# Recognizing a helical surface of ATP phosphoribosyltransferase

A surface that mixes hydrocarbon with charge poses a double problem: a partner must cover the greasy atoms without stranding the charged ones away from water. This site on ATP phosphoribosyltransferase from flowering plants (Mesangiospermae) set leucines and a methionine among arginines and glutamates, mostly on two helices. Binding was never measured, and every structure and effect described here was computed.

Target sequence: MVQRKGVLETTHEMLERLEAHLRAIGQFTVTANMRGSSAEEVVERVLSQPSLSGLQGPTVSPVFCKRDGKVTADYYAIVICVPKKALYKSVQQLRAIGGSGVLISPLTYIFDEETPRWRQLLSELGL

Starting binder, 79 residues with three helices: DDVDDDDEEFARRIARALLRLVGGEFSEKIEERILRAFVFVLKKAAIYDKDGDEDSEDYLQYKSEALSHFEDILREASQ

Modelled complex:
């Protein structure tokens, strides 16, 4: 029997990359900074807006700074994933709730749960 | 070393099956570029399969370079 472990492992990775690429088409990471009293308070403001919930909700992280020798968190960074069609609307919604410094980057890959396509591919190849 | 005809034909079967599964997302010209790049990557993997040395730094470097080329084609196809 011909050993083909490396070929099959590479095929699996290429299938995953191809599917992750297809999922990423037309998707953008949107980041903003927002002043807030807590992460929970900021999350509630973000989720009040229809275009800012994403698939699994926003990521909200404290932005620490040092002032008068003390470490404080007066600002929060927000990261969401937004489809192209909702991109400018998401900017407008972030501004409306006090967001600033809005950065937008296209996504290269979105890896998610492995699909059954690997098994389908193996079946088609008689493996 | 040499890639035998059976390994090349197997790589072509895999590449065509992959393109059928994702079906119609790319132009015919882009699909041909993806097919050729995929076959190239798999032919490199087949060489190291015959040596049984899938953890060598040489193999990992070849695989990394080949996958980077594949990523470039995907990026171009999305422009």
């Amino acid at each position: 029997m011909v050993q083909r472990k490396g070929v099959l492992e590479t095929t699996h990775e290429m299938l995953e990359r191809l599917e992750a690429h297809l999922r990423a088409i037309g998707q953008f990471t949107v980041t903003a900074n927002m002043r807030g009293s807590s992460a929970e308070e900021v999350v509630e403001r973000v989720l009040s807006q229809p275009s800012l919930s994403g698939l699994q909700g926003p990521t909200v992280s404290p932005v620490f700074c040092k002032r008068d020798g003390k470490v404080t968190a007066d600002y929060y960074a927000i990261v969401i994933c937004v489809p192209k069609k909702a991109l400018y609307k998401s900017v407008q919604q972030l501004r409306a709730i006090g967001g600033s410094g809005v950065l937008i980057s296209p996504l290269t890959y979105i890896f998610d749960e492995e699909t059954p396509r690997w098994r389908q591919l193996l079946s088609e190849l008689g493996l | 070393d040499d890639v035998d005809d059976d390994d090349e034909e197997f790589a072509r079967r895999i590449a065509r099956a992959l393109l059928r599964l994702v079906g119609g997302e790319f132009s015919e010209k882009i699909e041909e570029r993806i097919l050729r790049a995929f076959v190239f990557v798999l032919k490199k993997a087949a060489i190291y399969d015959k040596d049984g040395d899938e953890d060598s730094e040489d193999y990992l470097q070849y695989k990394s370079e080949a996958l980077s080329h594949f990523e470039d084609i995907l990026r171009e196809a999305s422009q």

Each variant was made from, and compared with, the best design so far, called the template. Mutations always refer to the binder.

## The face of the target's N-terminal helix

The first variant combined D6P, L18M and E71S. Binder Asp6 had grazed target Arg4, binder Leu18 had rested on target Leu15, and Glu71 had paired with target Arg17 beside Tyr109. The set was predicted to be harmless but no improvement, so the template stayed. Pro6 made no lasting contact, Met18 reached target Met14 and Leu15, and Ser71 hydrogen-bonded to both of the glutamate's partners, perhaps compensating for the lost salt bridge.

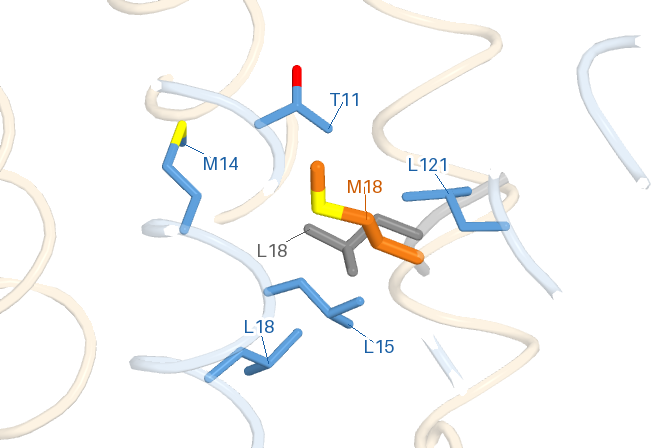
L18M near target Met14 and Leu15, with the old side chain gray, the new one orange and target residues blue. The close-ups each come from a single predicted structure, whose polar contacts are dashed; the text follows the consensus of the predictions, so the two can differ.

L42F, A45N and K63Q altered two helix 2 residues that had touched target Thr10 and Val7, respectively, and a lysine paired with target Glu13. Together they were expected to hurt. The binder could not be placed reliably, so crowding along helix 2 and loss of the charge pair were only possible explanations.

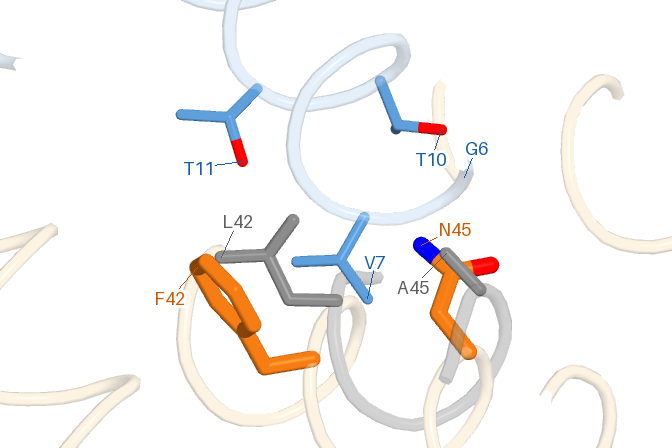
L42F and A45N near target Val7 and Thr10.

Next came V22I, L42V and L67R. Val22 had covered target Leu18 and Leu22, Leu42 had met target Thr10, and Leu67 had spanned target Glu13, Met14 and Arg17. This variant was predicted to diminish binding. No dependable arrangement emerged; a positive charge near target Met14 and Arg17 may have been costly, but the two subtler mutations could also have contributed.

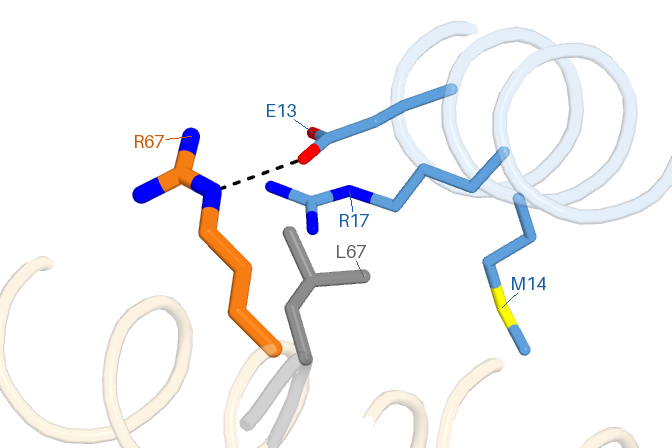
L67R beside target Glu13, Met14 and Arg17.

F10Q, R20F and E71T replaced a ring lying against target Arg4 and Val7, along with the salt-bridge partners of target Glu124 and Arg17. The combination was predicted to be harmful. The binder's position became uncertain, possibly because charge pairs on two of its helices disappeared at once.

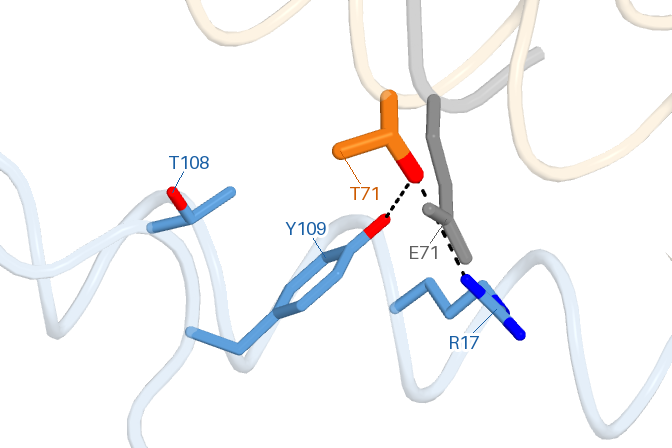
E71T beside target Arg17, Thr108 and Tyr109.

## Where binder helix 1 meets both target helices

Binder Leu21 had leaned on Gln120 and Leu121 of the target's C-terminal helix. The single mutation L21Y was predicted to boost binding, and this variant became the template. The tyrosine instead touched target Leu15, Leu18 and Arg117, suggesting that its longer, flat side chain helped by bridging the two target helices.

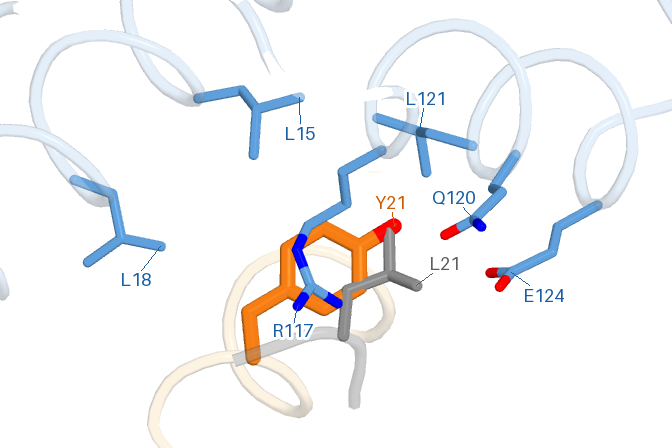
L21Y among target Leu15, Leu18, Arg117, Gln120 and Leu121.

Y21L then removed that bridging ring, in company with L18V and F70Y. Binder Leu18 had contacted target Leu15, while Phe70 had only brushed target Met14 and Arg17. The trio was expected to help, and all three mutations were carried forward. Val18 met target Leu121, and Leu21 regained its earlier contacts while its backbone hydrogen-bonded to target Arg117. Tyr70 settled against target Met14 and Arg17 and hydrogen-bonded to the methionine's backbone. Its hydroxyl may have anchored a loose ring, although no variant isolated this effect.

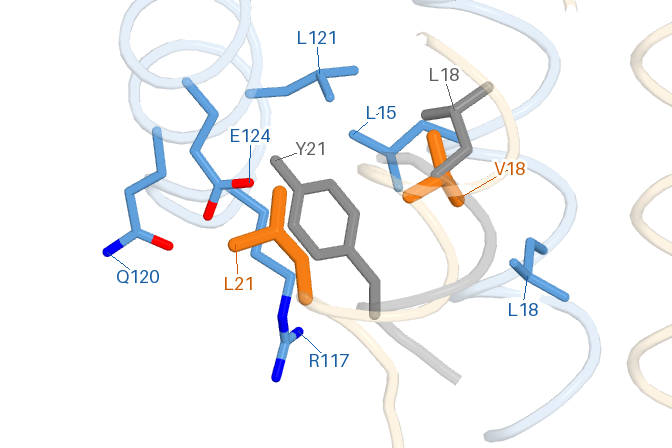
Y21L and L18V near target Leu15, Arg117 and Leu121, with the old binder superimposed on the new pose.

## The two ends of the interface

F10E, D58E and Y59F were tested together. Phe10 had lain against target Arg4 and Val7, Asp58 had lacked a steady partner, and Tyr59 had skimmed target Gly6 and Thr10. Predicted binding was essentially unchanged, and the template was retained. Glu10 hydrogen-bonded to the backbone of target Met1 and Val2, while Glu58 and Phe59 stayed peripheral. Binder Arg13 lost its hold on target Leu125, so helix 1 may simply have traded one attachment for another.

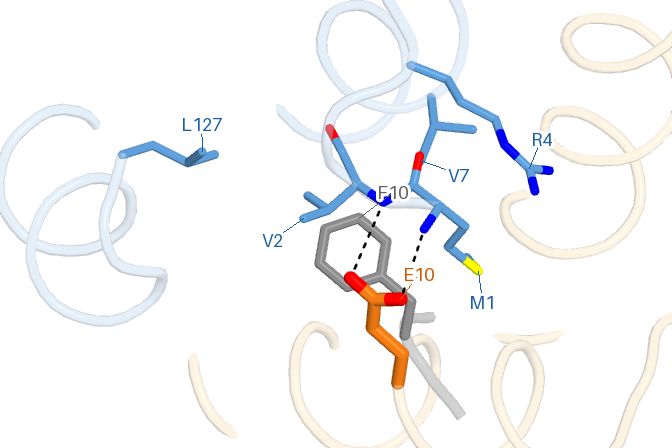
F10E near target Met1, Val2, Arg4 and Val7.

F10E appeared again with A66L and S78L. Phe10 still lay on target Arg4 and Val7 in the template, Ala66 had no stable target contact, and Ser78 hydrogen-bonded to target His21 and touched Ile25. This set was predicted to be helpful and became the template. Glu10 again held the target's N-terminal backbone, Leu78 lay against target His21, and Leu66 found no steady partner. Comparison with the preceding variant pointed toward the leucines, which might have covered the histidine or steadied the binder, but neither was introduced alone.

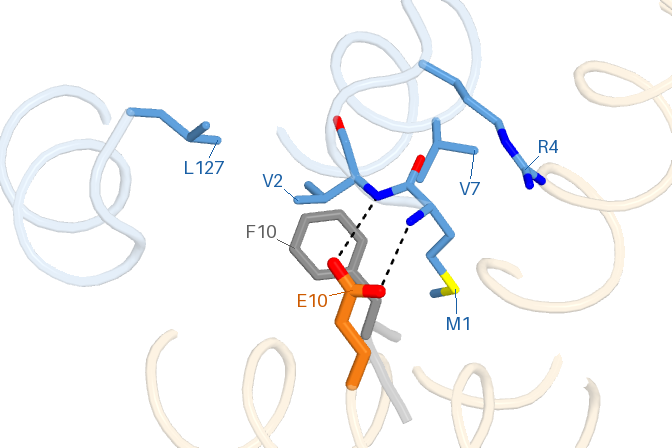
F10E with the target's Met1, Val2, Arg4 and Val7.

L78Y put a ring in place of the leucine resting on target His21. It was expected neither to help nor to hurt, and was not kept. Tyr78 shifted to target Leu22 and Ile25, implying that this edge offered comparable alternatives to a large side chain.

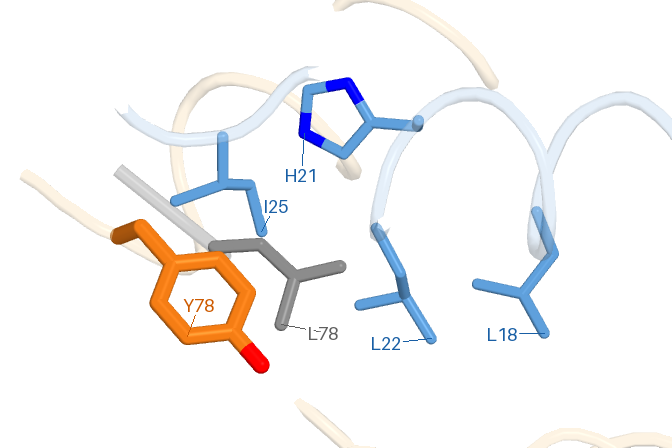
L78Y near target His21, Leu22 and Ile25.

## Binder helix 3 and the surroundings of target Arg17

F38H, L67E and R75H changed the partners of target Thr11 and Met14, of Glu13 and Arg17, and of His21 and Thr108, respectively. The variant was predicted to diminish binding sharply. His38 retained target Met14, His75 scarcely reached target His21, and Glu67 sat close to target Glu13. Repulsion between these carboxylates was a plausible cause, perhaps compounded by a more polar cover for the methionine.

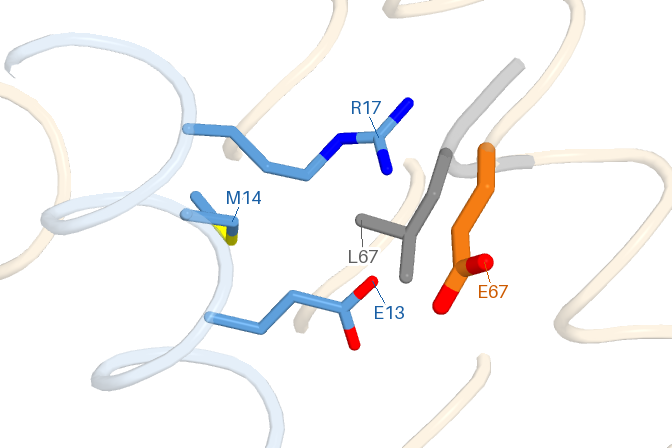
L67E beside target Glu13, Met14 and Arg17.

Another variant joined A17R, A46I and L74R. Ala17 had grazed target Leu121 and Glu124, and Ala46 had touched target Met1 with a backbone hydrogen bond to Arg4. Leu74 had covered target Leu18 and His21, its backbone bonding to the histidine. These mutations were expected to hurt badly. No trustworthy complex resulted; each side chain had grown, so crowding was possible at any of the three positions.

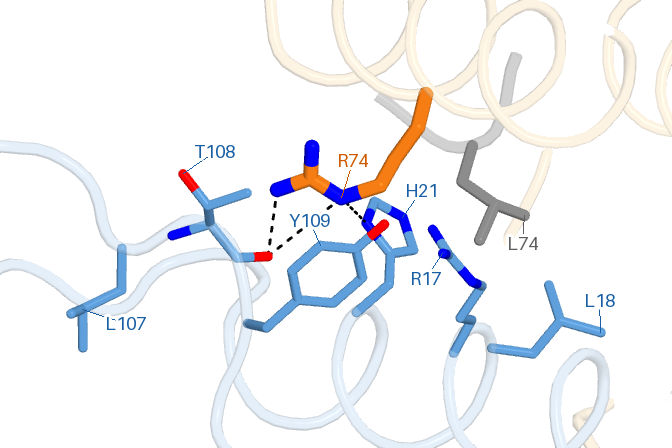
L74R near target Arg17, Leu18, His21 and Thr108.

L74R alone replaced the same cover for target Leu18 and His21. Even without the other mutations, it was predicted to be very harmful. Arg74 still touched target His21 but lost target Leu18 and the backbone hydrogen bond. A charged group was probably ill suited to this nonpolar spot, and it could have sufficed to explain the preceding result.

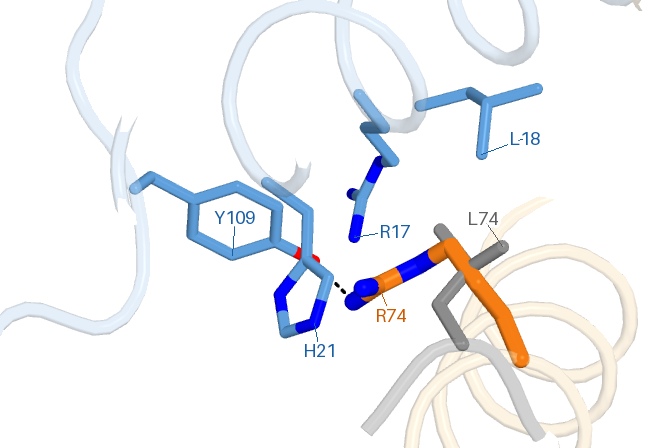
L74R with target Arg17, Leu18, His21 and Tyr109.

E10R, V18D and E71D followed. Glu10 had held target Met1 and Val2, Val18 had contacted target Leu15 and Leu121, and Glu71 had engaged target Arg17, Thr108 and Tyr109. Binding was predicted to diminish greatly. The binder adopted a different orientation, with Arg10 unpartnered, Asp71 paired with target Arg117, and Asp18 bonded to target Arg17, His21 and Tyr109. A carboxylate facing two leucines may have forced the move, and the new polar bonds apparently did not repay its cost.

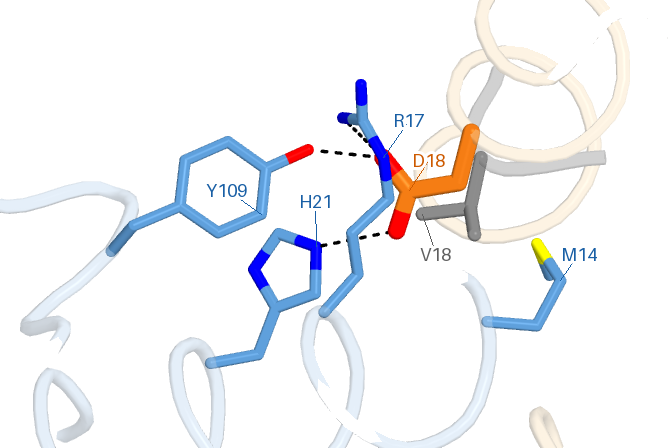
V18D near target Met14, Arg17, His21 and Tyr109, with the old binder superimposed on the new pose.

## The rim near the target's N-terminus

E54A shortened a loop residue that had only skimmed target Lys5 and Gly6. The mutation was predicted to be harmless, though it offered no gain and was not adopted. Ala54 made no persistent contact, consistent with the glutamate having contributed little in this template.

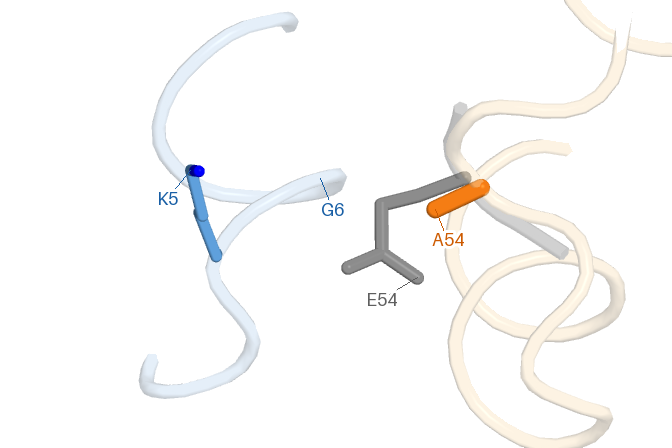
E54A near target Lys5 and Gly6.

On helix 2, A45D introduced a charge where alanine had touched target Thr10. The expected effect was neutral, leaving the template in place. Asp45 added a hydrogen bond to that threonine, but binder Ala46 lost its backbone bond to target Arg4. Such exchanges, together with the cost of taking water from a carboxylate, may have cancelled any benefit.

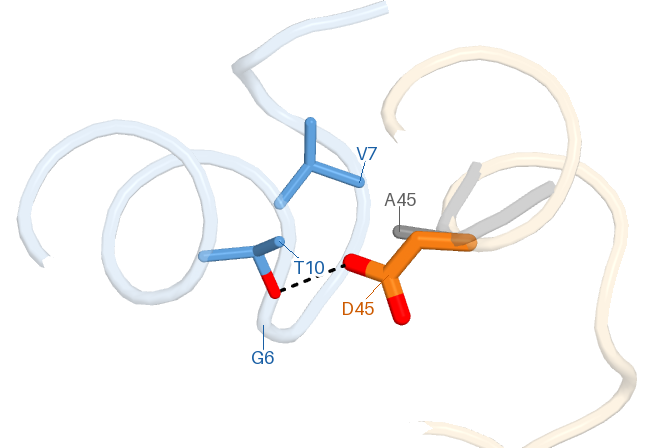
A45D beside target Gly6, Val7 and Thr10.

D7E, R13H and D49N came as a group. Asp7 had touched target Met1, Arg13 had brushed target Glu124 and Leu125, and Asp49 had lain against target Arg4 while hydrogen-bonding to the Gly6 backbone. The group was expected to hurt. Glu7 gained a salt bridge to target Arg4 and His13 remained marginal, but Asn49 lost steady contact. Aspartate suits the free backbone NH groups at the start of a helix, so removing its charge there was a likely, though unisolated, cause.

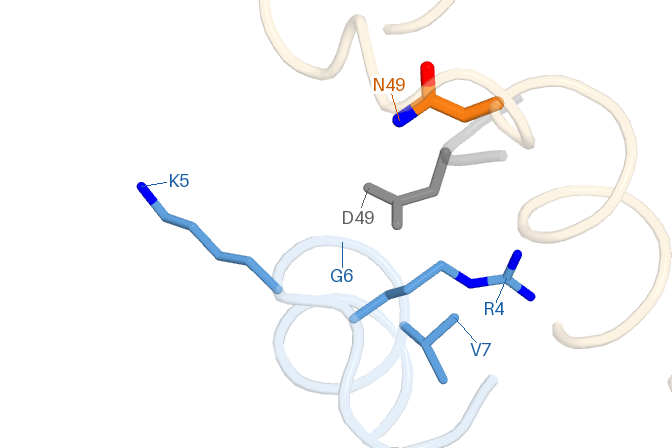
D49N near target Arg4, Lys5, Gly6 and Val7.

## The flanks of the target's leucine patch

L21F, F26Y and K63R enlarged three side chains. Leu21 had met target Gln120, Leu121 and Glu124, Phe26 had touched target Leu22, and Lys63 had rested on target Thr10. The combination was predicted to be strongly harmful. Yet both rings kept those partners, and Arg63 formed polar bonds with target Glu9, Thr10 and Glu13. Some contacts elsewhere lapsed, including binder Leu67 with target Arg17, but the contacts did not explain so large an effect.

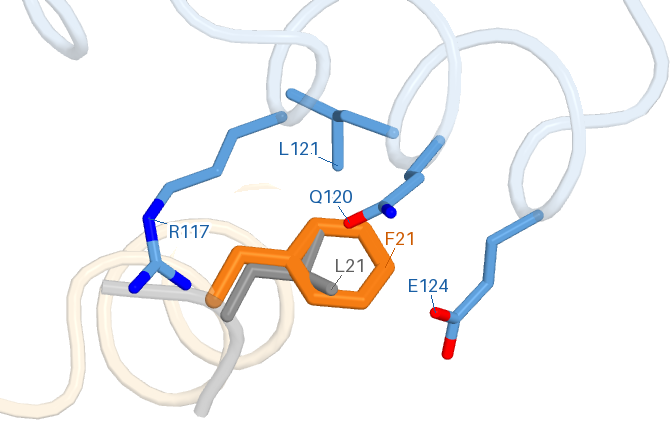
L21F among target Arg117, Gln120, Leu121 and Glu124.

L74Q substituted a neutral amide for the leucine covering target Leu18 and His21. It was expected to hurt severely. Gln74 kept target Leu18 but lost His21, and nearby binder Tyr70 no longer lay against target Arg17. Since arginine and glutamine each preserved only part of the leucine's contacts, the position seemed to need a nonpolar shape fitting both target residues.

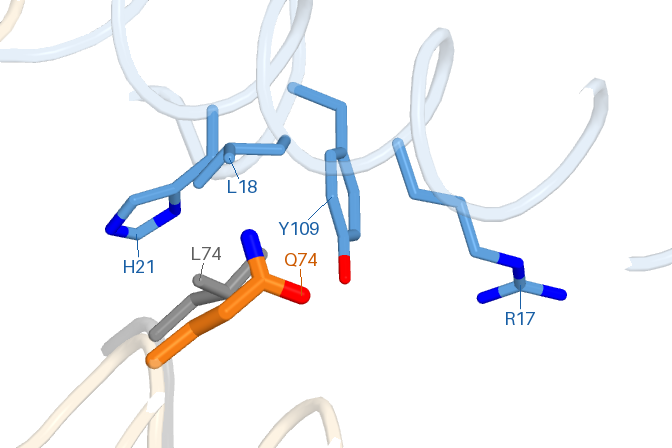
L74Q near target Arg17, Leu18, His21 and Tyr109.

## The interface as a whole

The best design carried F10E, L18V, A66L, F70Y and S78L, with leucine restored at position 21. Its interface was modelled with confidence, and together these mutations were predicted to boost binding greatly over the start.

Final sequence: DDVDDDDEEEARRIARAVLRLVGGEFSEKIEERILRAFVFVLKKAAIYDKDGDEDSEDYLQYKSELLSHYEDILREALQ

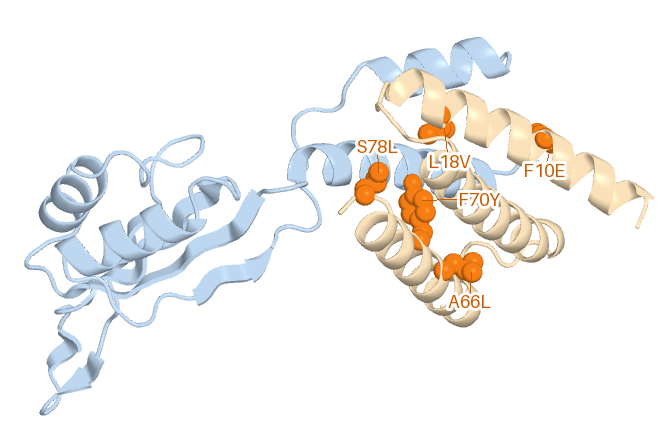
The final complex, with the target pale blue, the binder pale orange and side chains that differ from the start as orange spheres.

The predictions favored a nonpolar centre. Binder Val18, Leu21, Val22 and Phe26 covered the target's leucines, while Phe38, Val41 and Tyr70 surrounded target Met14, the tyrosine adding a hydrogen bond. The clearest preference was for leucine at binder position 74, against target Leu18 and His21. Position 21 accepted leucine or tyrosine, depending on the template, and so did position 78.

Around that centre, the favored design used polar anchors: Glu10 and Asp49 for backbone near the target's N-terminus, Arg20 for target Glu124, and Glu71 for target Arg17 and Tyr109. The predictions argued directly against arginine or glutamine at binder position 74. Less directly, from combined mutations, they disfavored charges at binder positions 18 and 67 and the loss of Asp49. Extra polar bonds did not by themselves ensure better predicted binding.